The target was a hydrogenase maturation protease from Betaproteobacteria, possibly shown here as a single domain.

Target sequence: MVAARILCIGNRFVGGDDFGPRVYDTLAGMERPADVEIVDGGLAGLNLLRFLEDGRPVVFVDAVSGFASIGEITVIDGDTVARQTNGSFGHEAGLPFLLSVLPAVVDNPPPRIRLVGCEGGASDGAVLDAARLSLQLALEAG

Starting binder, a minibinder of 87 residues: SRVEELKRKAIEVVDNNEDVDIDEAEERLKRKVDPREWRYLKKLEKYLLDNFSMEEIVDILVHLFPDDEEIALLLIQILKAKLKRRR

Here is the predicted structure of the unmutated complex.
Amino acid sequence: MVAARILCIGNRFVGGDDFGPRVYDTLAGMERPADVEIVDGGLAGLNLLRFLEDGRPVVFVDAVSGFASIGEITVIDGDTVARQTNGSFGHEAGLPFLLSVLPAVVDNPPPRIRLVGCEGGASDGAVLDAARLSLQLALEAG
Amino acid sequence: SRVEELKRKAIEVVDNNEDVDIDEAEERLKRKVDPREWRYLKKLEKYLLDNFSMEEIVDILVHLFPDDEEIALLLIQILKAKLKRRR
Repeated sequence: MVAARILCIGNRFVGGDDFGPRVYDTLAGMERPADVEIVDGGLAGLNLLRFLEDGRPVVFVDAVSGFASIGEITVIDGDTVARQTNGSFGHEAGLPFLLSVLPAVVDNPPPRIRLVGCEGGASDGAVLDAARLSLQLALEAG
Repeated sequence: SRVEELKRKAIEVVDNNEDVDIDEAEERLKRKVDPREWRYLKKLEKYLLDNFSMEEIVDILVHLFPDDEEIALLLIQILKAKLKRRR
């Protein structure tokens, strides 16, 4: 039974949009509880809704723009992300639209949602920090 | 960018396309969509029709289907036709 999920968002093959995929790879190599599901979510589309309907906490991992200093890791509440439908995200902004429609398209109440974001290009150290933080947040909510 | 390219195609569909047969287009859409996602898509259709202009609908759909251009464009055609019928 899944207790929480970490959904990593981005395009693995585009520099500057591979933060989520790099964190996914890092998490896949870490020892972690079996009930924390790690998902390579690709680009955020309707295909992710199945991970958001069972009430379990969700941590998204994605590149951000306009939330922090370059290279900085930040945590953003899901309601704040949903309000950013005007292009504040680096991978062409599917996630804000997805979260904005979520209450209208899924019958169950939205789960607790947070985003671990990195502004600009991420160092290997920032990727590792984001992986650890994402896991910490998932475990705290679970 | 991929979203800009899809939005350009979507605008062409809105501006130059003949109206689709809604029933036929819905059946075509249903065959392309994972059965588990179909219920989300039907709720999305209603939400969009009830709350947004065609221009806003295009903007939303091109961002929600980044890898599913065919689905995005077909849904835009369906919603265009449904909005036209509401007059």

Every structure here, and every effect on binding, was computed rather than measured.

The first design carried two substitutions in the binder's third helix: K to R at position 43 and E to I at position 45. The pair was predicted to be tolerated, with no real change in binding, so the starting binder remained the incumbent, meaning the best design so far. K43 had sat against the target's V105 and formed a salt bridge with the target's D107. R43 kept both contacts and added a hydrogen bond to the backbone of V105. Arginine and lysine are both long and positively charged, which probably explains why the swap cost so little. Position 45 had no steady contact with the target before or after, so the isoleucine had little to act on there.

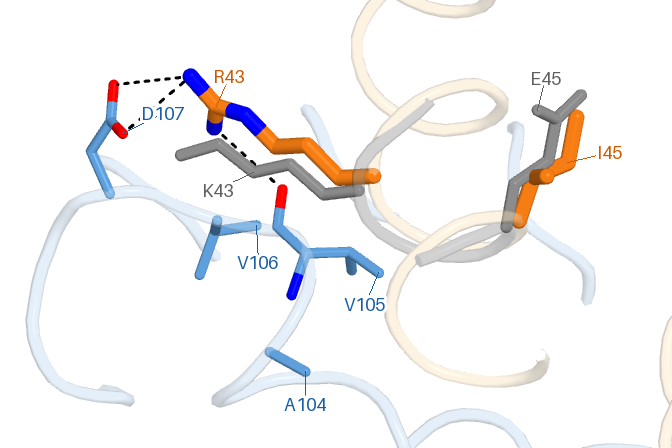
K to R at position 43 and E to I at position 45, with the old side chains in gray, the new ones in orange, and the target's A104, V105, V106 and D107 in blue. In every panel, a dashed line is a polar contact in that particular model; the text counts only contacts that most of the models share.

Next came Y to F at position 47, in helix 3, together with D to E at position 59, in helix 4. This design was also predicted to be tolerated, and the incumbent stayed in place. Y47 had rested on the target's V101 and A104, and F47 rested on the same two residues. The contacts showed no hydrogen bond from the tyrosine to the target, so removing its hydroxyl probably gave up nothing important. At position 59, aspartate and the slightly longer glutamate both lay against the target's F97, with the same negative charge.

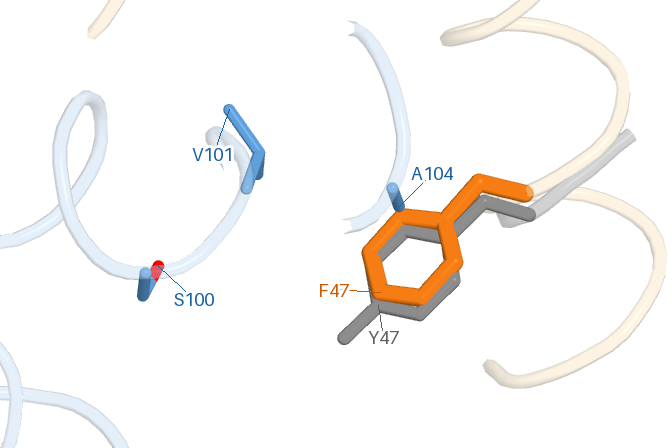
Y to F at position 47, drawn with the target's S100, V101 and A104.

The third design paired K to W at position 43 with L to V at position 64, near the end of helix 4. Predicted binding was far weaker, and the incumbent held. In the incumbent, K43 had its salt bridge to the target's D107, while L64 filled a greasy area formed by the target's F97, L98 and V101. With both substitutions in place, the model no longer settled on a trustworthy docked arrangement, so the new contacts could not be read. Tryptophan cannot replace lysine's charge, and valine is smaller than leucine. Either change might have contributed, and the design could not separate them.

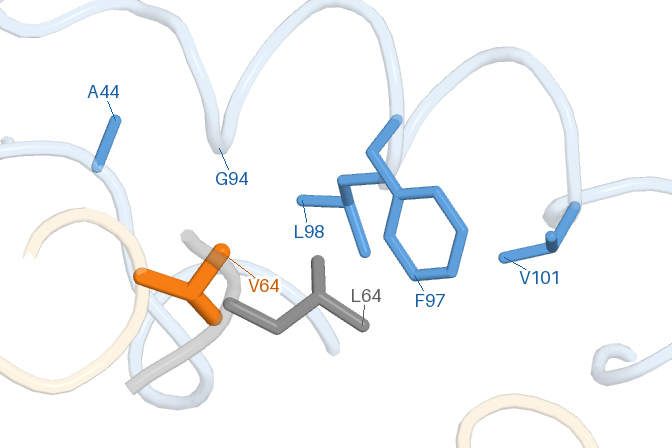
L to V at position 64, drawn with the target's A44, G94, F97, L98 and V101.

Then Y became E at position 40, in helix 3, and D became M at position 67, in the loop after helix 4. The combination was predicted to be severely damaging, and it was not carried forward. Y40 had been a busy residue: its ring lay against the target's L49, E53 and V106, and it also hydrogen-bonded to E53. D67 had only a marginal contact with the target's L43. Again the model gave no dependable placement to compare. A likely problem was charge, since glutamate would have put a second acid near the target's E53, though the change at position 67 was never tested apart from it.

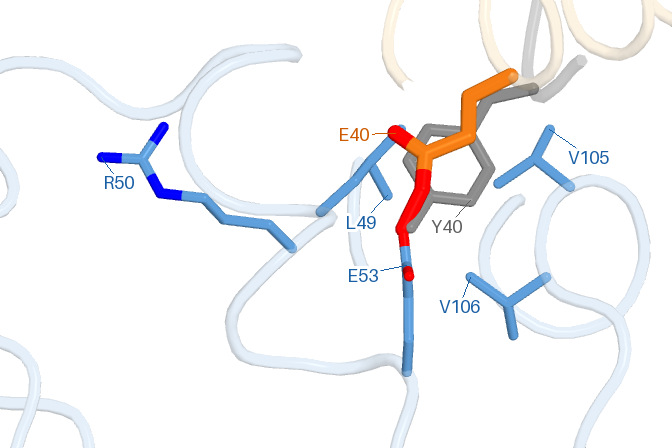
Y to E at position 40, drawn with the target's L49, R50, E53, V105 and V106.

The next design changed R to N at position 2, at the start of helix 1, and L to A at position 64. Predicted binding was weaker, so the incumbent was kept. R2 had made only slight contact with the target's N11, L43 and E92, and N2 made none that was steady. A64 still reached the target's F97 but lost L98 and V101. Alanine's small side chain probably left part of that hydrophobic area uncovered. Contacts elsewhere thinned as well, including those from V3 to the target's E92 and from H63 to F97, so the loss could not be assigned to one substitution.

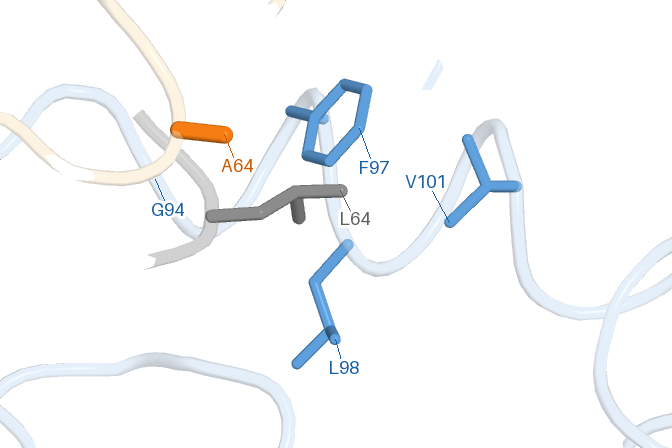
L to A at position 64, drawn with the target's G94, F97, L98 and V101.

Position 40 came up again, this time as Y to D, alongside V to A at position 3 in helix 1. The pair was predicted to be damaging, and the incumbent did not change. V3 had lain against the target's E92 and hydrogen-bonded to it through its own backbone; A3 kept only a faint contact. D40 still touched the target's L49 and V105, but the tyrosine's hydrogen bond to E53 was gone, and the new acid sat close to that glutamate. Repulsion between the two negative charges is a reasonable explanation for part of the loss, with the weakened contact at position 3 as another candidate.

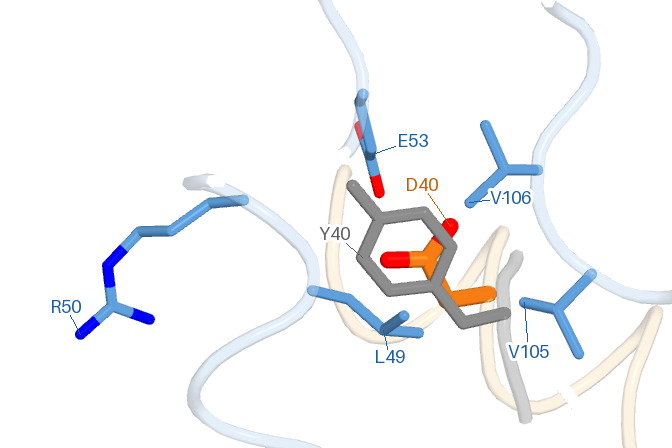
Y to D at position 40, drawn with the target's L49, R50, E53, V105 and V106.

After that, K became Y at position 43 and L became W at position 64. This design was predicted to be tolerated, roughly level with the incumbent, which stayed. The binder reached that result by shifting on the target. Y43 gave up the salt bridge to the target's D107 and lay against V101 and A104 instead. W64 covered the target's E92, G94 and F97 and hydrogen-bonded to the backbone of H91. R39 and Y40 lost their polar contacts with the target's E53, while R36 gained a salt bridge to it. The new contacts may have offset the lost ones, but the contacts alone could not prove that balance.

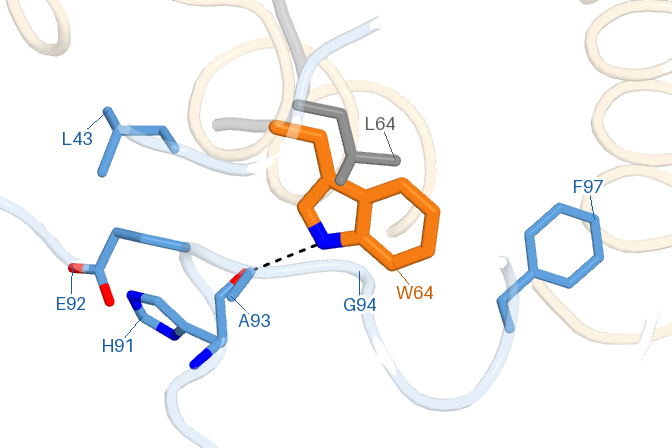
L to W at position 64, with the old binder laid onto the new pose and the target's L43, H91, E92, A93, G94 and F97 drawn.

The following design had L to A at position 41 and K to H at position 43, both in helix 3. It too was predicted to be tolerated, and the incumbent remained. L41 had only grazed the target's L46, and A41 did the same, so there was little contact to lose. H43 dropped the salt bridge to the target's D107 but kept its place against V105 and hydrogen-bonded to that residue's backbone. That new polar contact may have made up for the missing one.

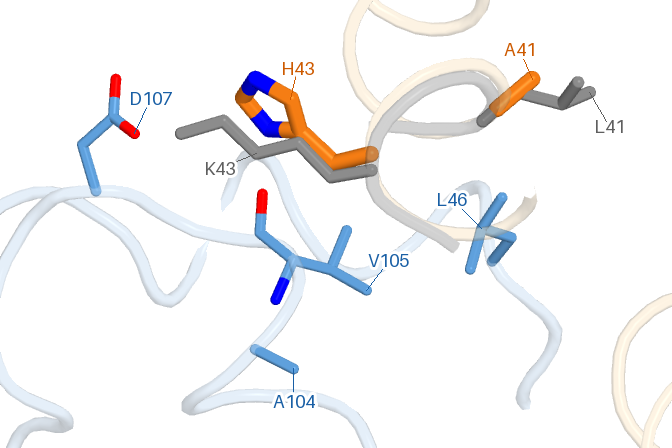
K to H at position 43 and L to A at position 41, drawn with the target's L46, A104, V105 and D107.

Two leucines came next: K to L at position 32, in helix 2, and E to L at position 37, in helix 3. Predicted binding was stronger, and this design became the new incumbent. Position 32 had no steady contact with the target in either version. E37 had made only a light contact with the target's N47, whereas L37 lay against both L46 and N47. Leucine's greasy side chain suits the target's L46 better than a charged glutamate does, which probably helped. Still, the two substitutions were made together, and position 32 could have contributed in some way the contacts do not show.

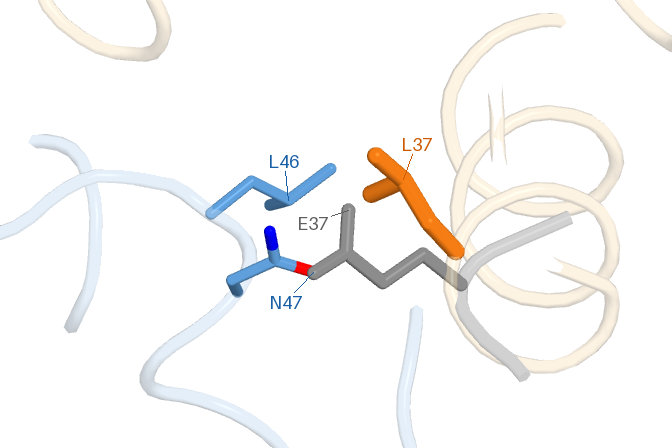
E to L at position 37, drawn with the target's L46 and N47.

From that new incumbent, Y was changed to V at position 40 and H to K at position 63, in helix 4. The pair was predicted to be highly damaging, and the incumbent stood. By this stage Y40 touched the target's L49, E53 and V105 and hydrogen-bonded to both E53 and the backbone of R50. V40 kept L49 and V105 but, having no polar group in its side chain, lost both hydrogen bonds. K63 still lay against the target's F97 but lost the hydrogen bond that H63 had made to the backbone of H91. The loss of tyrosine's polar contacts was a plausible contributor, not a proven sole cause.

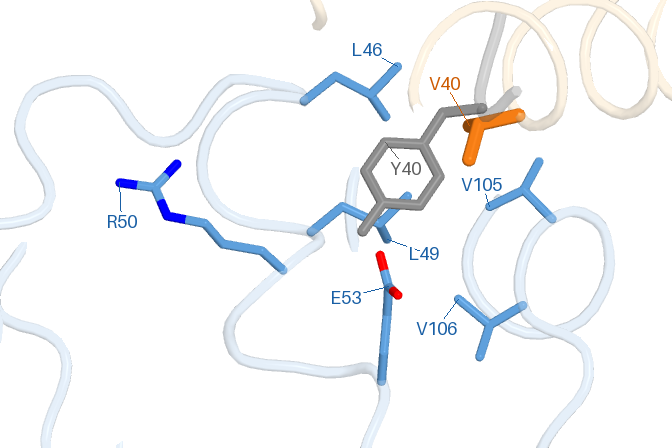
Y to V at position 40, drawn with the target's L46, L49, R50, E53, V105 and V106.

The next design enlarged two side chains: L to F at position 44, in helix 3, and I to Y at position 60, in helix 4. It was predicted to be tolerated, leaving the incumbent where it was. L44 had lain against the target's V101 and V105; F44 kept both and added L46. I60 had touched F97, and Y60 kept that contact, reached V101 and hydrogen-bonded to S100. The extra contacts brought no predicted gain, and nothing in them explained why.

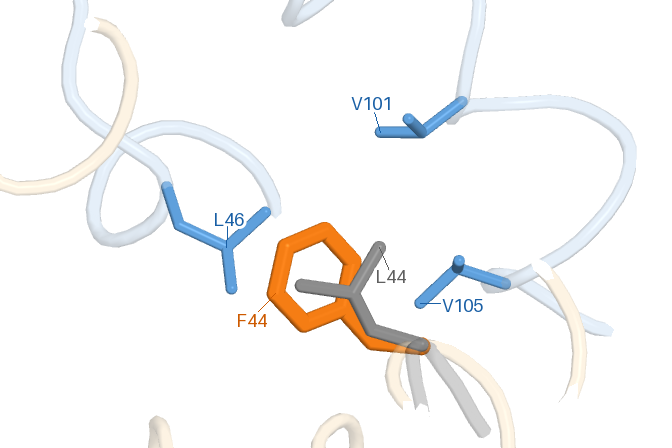
L to F at position 44, drawn with the target's L46, V101 and V105.

Then R became E at position 2 and L became S at position 64. Predicted binding was far weaker, and the design was set aside. R2 had hydrogen-bonded to the target's E92 through its backbone, and E2 had no steady contact. L64 had covered the target's L46, F97, L98 and V101. S64 kept L46, gained G45 and hydrogen-bonded to the backbone of L46, but it lost the other three, and the binder shifted. A small polar side chain was probably a poor substitute for leucine on this hydrophobic patch, although the change at position 2 may have added to the damage.

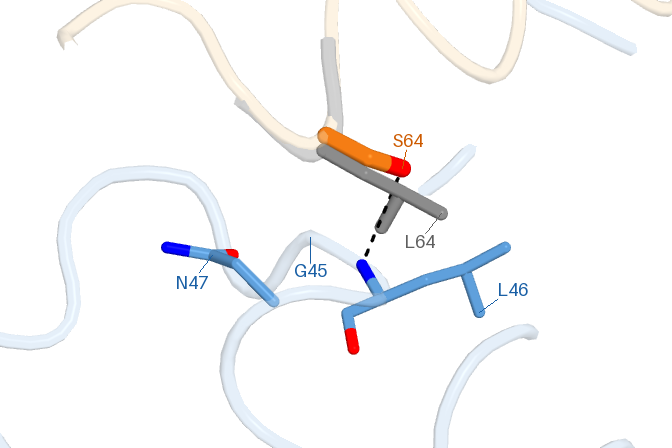
L to S at position 64, with the old binder laid onto the new pose and the target's G45, L46 and N47 drawn.

Positions 44 and 60 returned with different residues: L to S at 44 and I to W at 60. This time the pair was predicted to be severely damaging, and the incumbent was retained. L44 had been in contact with the target's V101 and V105, and I60 with F97. The model found no reliable arrangement for the new binder, so its contacts could not be compared. Serine offers much less hydrophobic surface than leucine, a likely weakness beside two valines, but the bulky tryptophan could also have been at fault.

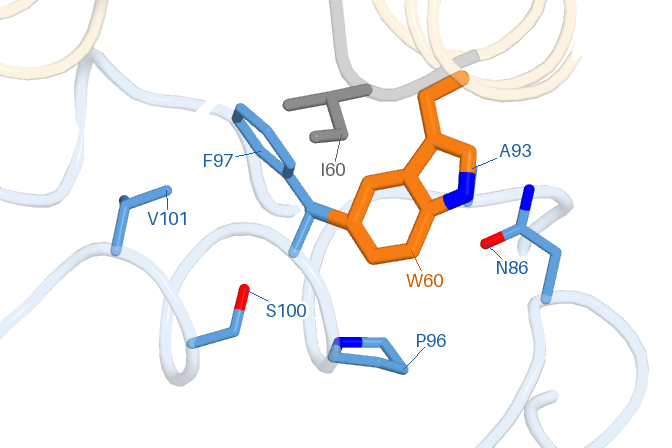
I to W at position 60, drawn with the target's N86, A93, P96, F97, S100 and V101.

The design after that combined S to H at position 1, in the loop before helix 1, with L to W at position 64. Predicted binding was again far weaker, and the incumbent stayed. S1 had touched the target's E92 and hydrogen-bonded to it; H1 had no steady contact. W64 spread over the target's G45, L46, A93, F97 and L98 but lost V101, and neighboring L44 came away from both V101 and V105. The larger ring may have crowded out that neighbor. The same tryptophan had been tolerated earlier, with a different partner and in a shifted pose, so its effect appeared to depend on context.

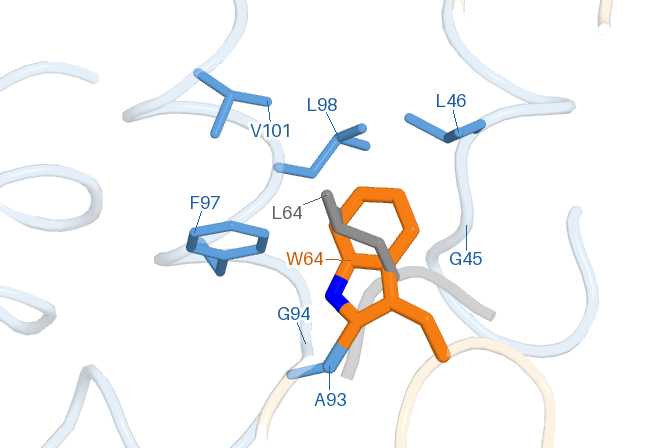
L to W at position 64, drawn with the target's G45, L46, A93, G94, F97, L98 and V101.

Next were Y to E at position 47 and F to S at position 65, in the loop after helix 4. The pair was predicted to be strongly damaging and was not kept. Y47 had lain against the target's V101 and A104, and E47 held on only to A104. F65 had covered the target's L46, and S65 hardly reached it. Both changes put polar groups where hydrophobic ones had been, which probably suited these target residues poorly, but the two effects could not be separated.

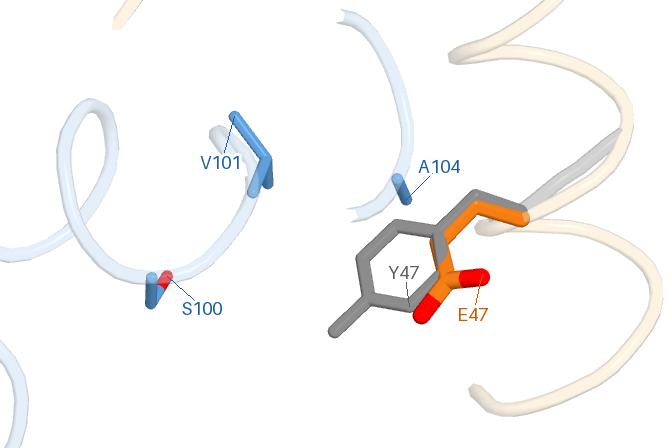
Y to E at position 47, drawn with the target's S100, V101 and A104.

The next design changed V to Q at position 3 and L to I at position 41. It was predicted to be advantageous, and it replaced the incumbent. V3 had rested against the target's E92; Q3 did so too, and its side chain also hydrogen-bonded to the backbone of E92. That added polar contact probably helped. I41, like L41, only brushed the target's L46. Elsewhere, Y40 came into contact with L46, H63 with G94, and P66 with G45, so the gain could not be credited to glutamine alone.

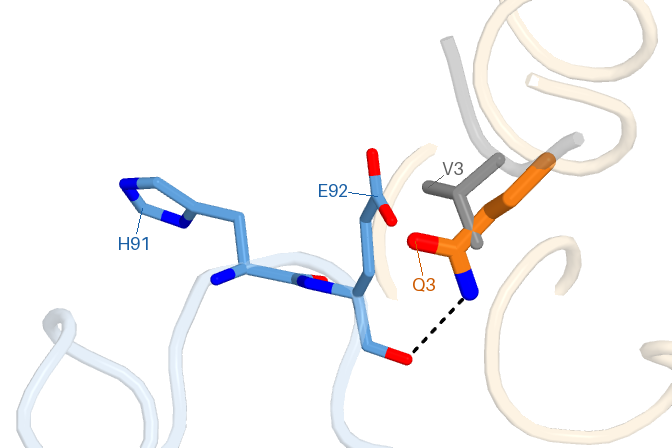
V to Q at position 3, drawn with the target's H91 and E92.

Measured against that incumbent, one more design had H to W at position 63 and F to V at position 65. Predicted binding was weaker, and the incumbent was kept. H63 had touched the target's G94 and F97, and W63 covered those as well as H91 and A93. V65, however, lost F65's contact with L46, probably because valine is smaller. L37, Y40 and D59 each lost a target contact too. The broader coverage from the tryptophan did not make up for the combined losses.

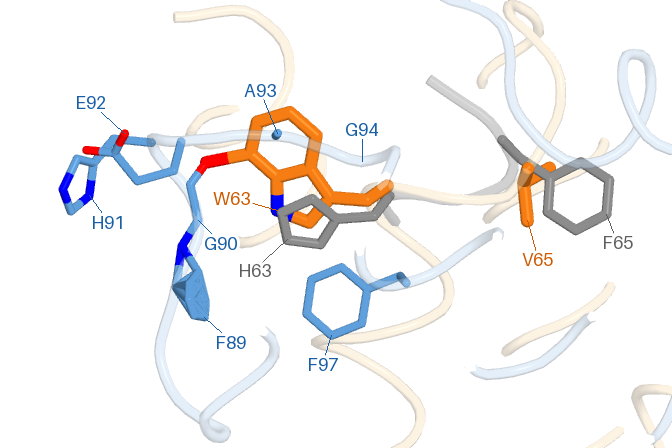
H to W at position 63 and F to V at position 65, drawn with the target's F89, G90, H91, E92, A93, G94 and F97.

The best design overall was therefore the one that brought in Q3 and I41 on top of L32 and L37, and its predicted binding was far stronger than the starting binder's.

Best binder sequence: SRQEELKRKAIEVVDNNEDVDIDEAEERLKRLVDPRLWRYIKKLEKYLLDNFSMEEIVDILVHLFPDDEEIALLLIQILKAKLKRRR

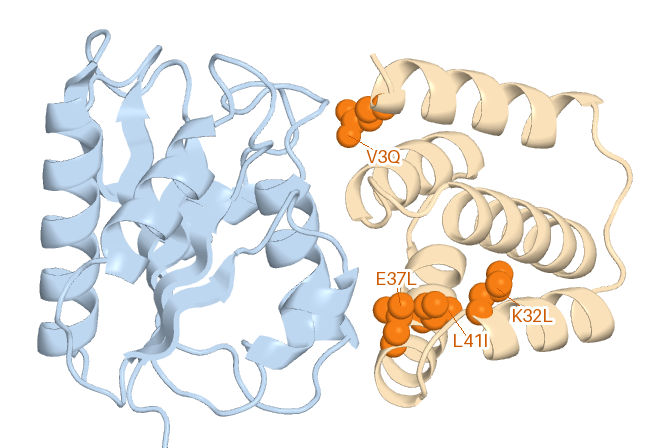
The whole final complex, with the target in pale blue, the binder in pale orange, and the side chains that differ from the start shown as orange spheres.

What did the predictions favor for this target? Above all, a hydrophobic core with a few well-placed polar contacts around it. Binder positions 44, 47 and 64 faced the target's L46, F97, L98, V101, V105 and A104. Leucine served well at 44, and phenylalanine was tolerated there; tyrosine and phenylalanine were about equal at 47. Leucine was the safest choice at 64, where valine, alanine and serine all appeared in weaker designs and tryptophan gave mixed results. At 65, phenylalanine covered the target's L46, and both designs that replaced it were weaker.

Position 40 favored tyrosine, which combined an aromatic ring with hydrogen bonds near the target's E53 and R50. Aspartate, glutamate and valine all appeared in weaker designs, and an acid beside E53 looked especially unpromising. Position 43 was more forgiving: lysine and arginine could pair with the target's D107, and histidine and tyrosine were also tolerated, whereas tryptophan appeared only in a much weaker design.

Around the edge, leucine at 37 and glutamine at 3 came with the two improvements, offering a greasy contact to the target's L46 and a hydrogen bond at E92. Each arrived with a partner, so the credit remained shared. The things to avoid were small or polar side chains against the hydrophobic patch, added negative charge near E53, and the assumption that a bigger side chain with more contacts would bind better. Nearly all the substitutions were tested in pairs, so these lessons are best read as predicted tendencies, and testing each change alone would be the natural way to sharpen them.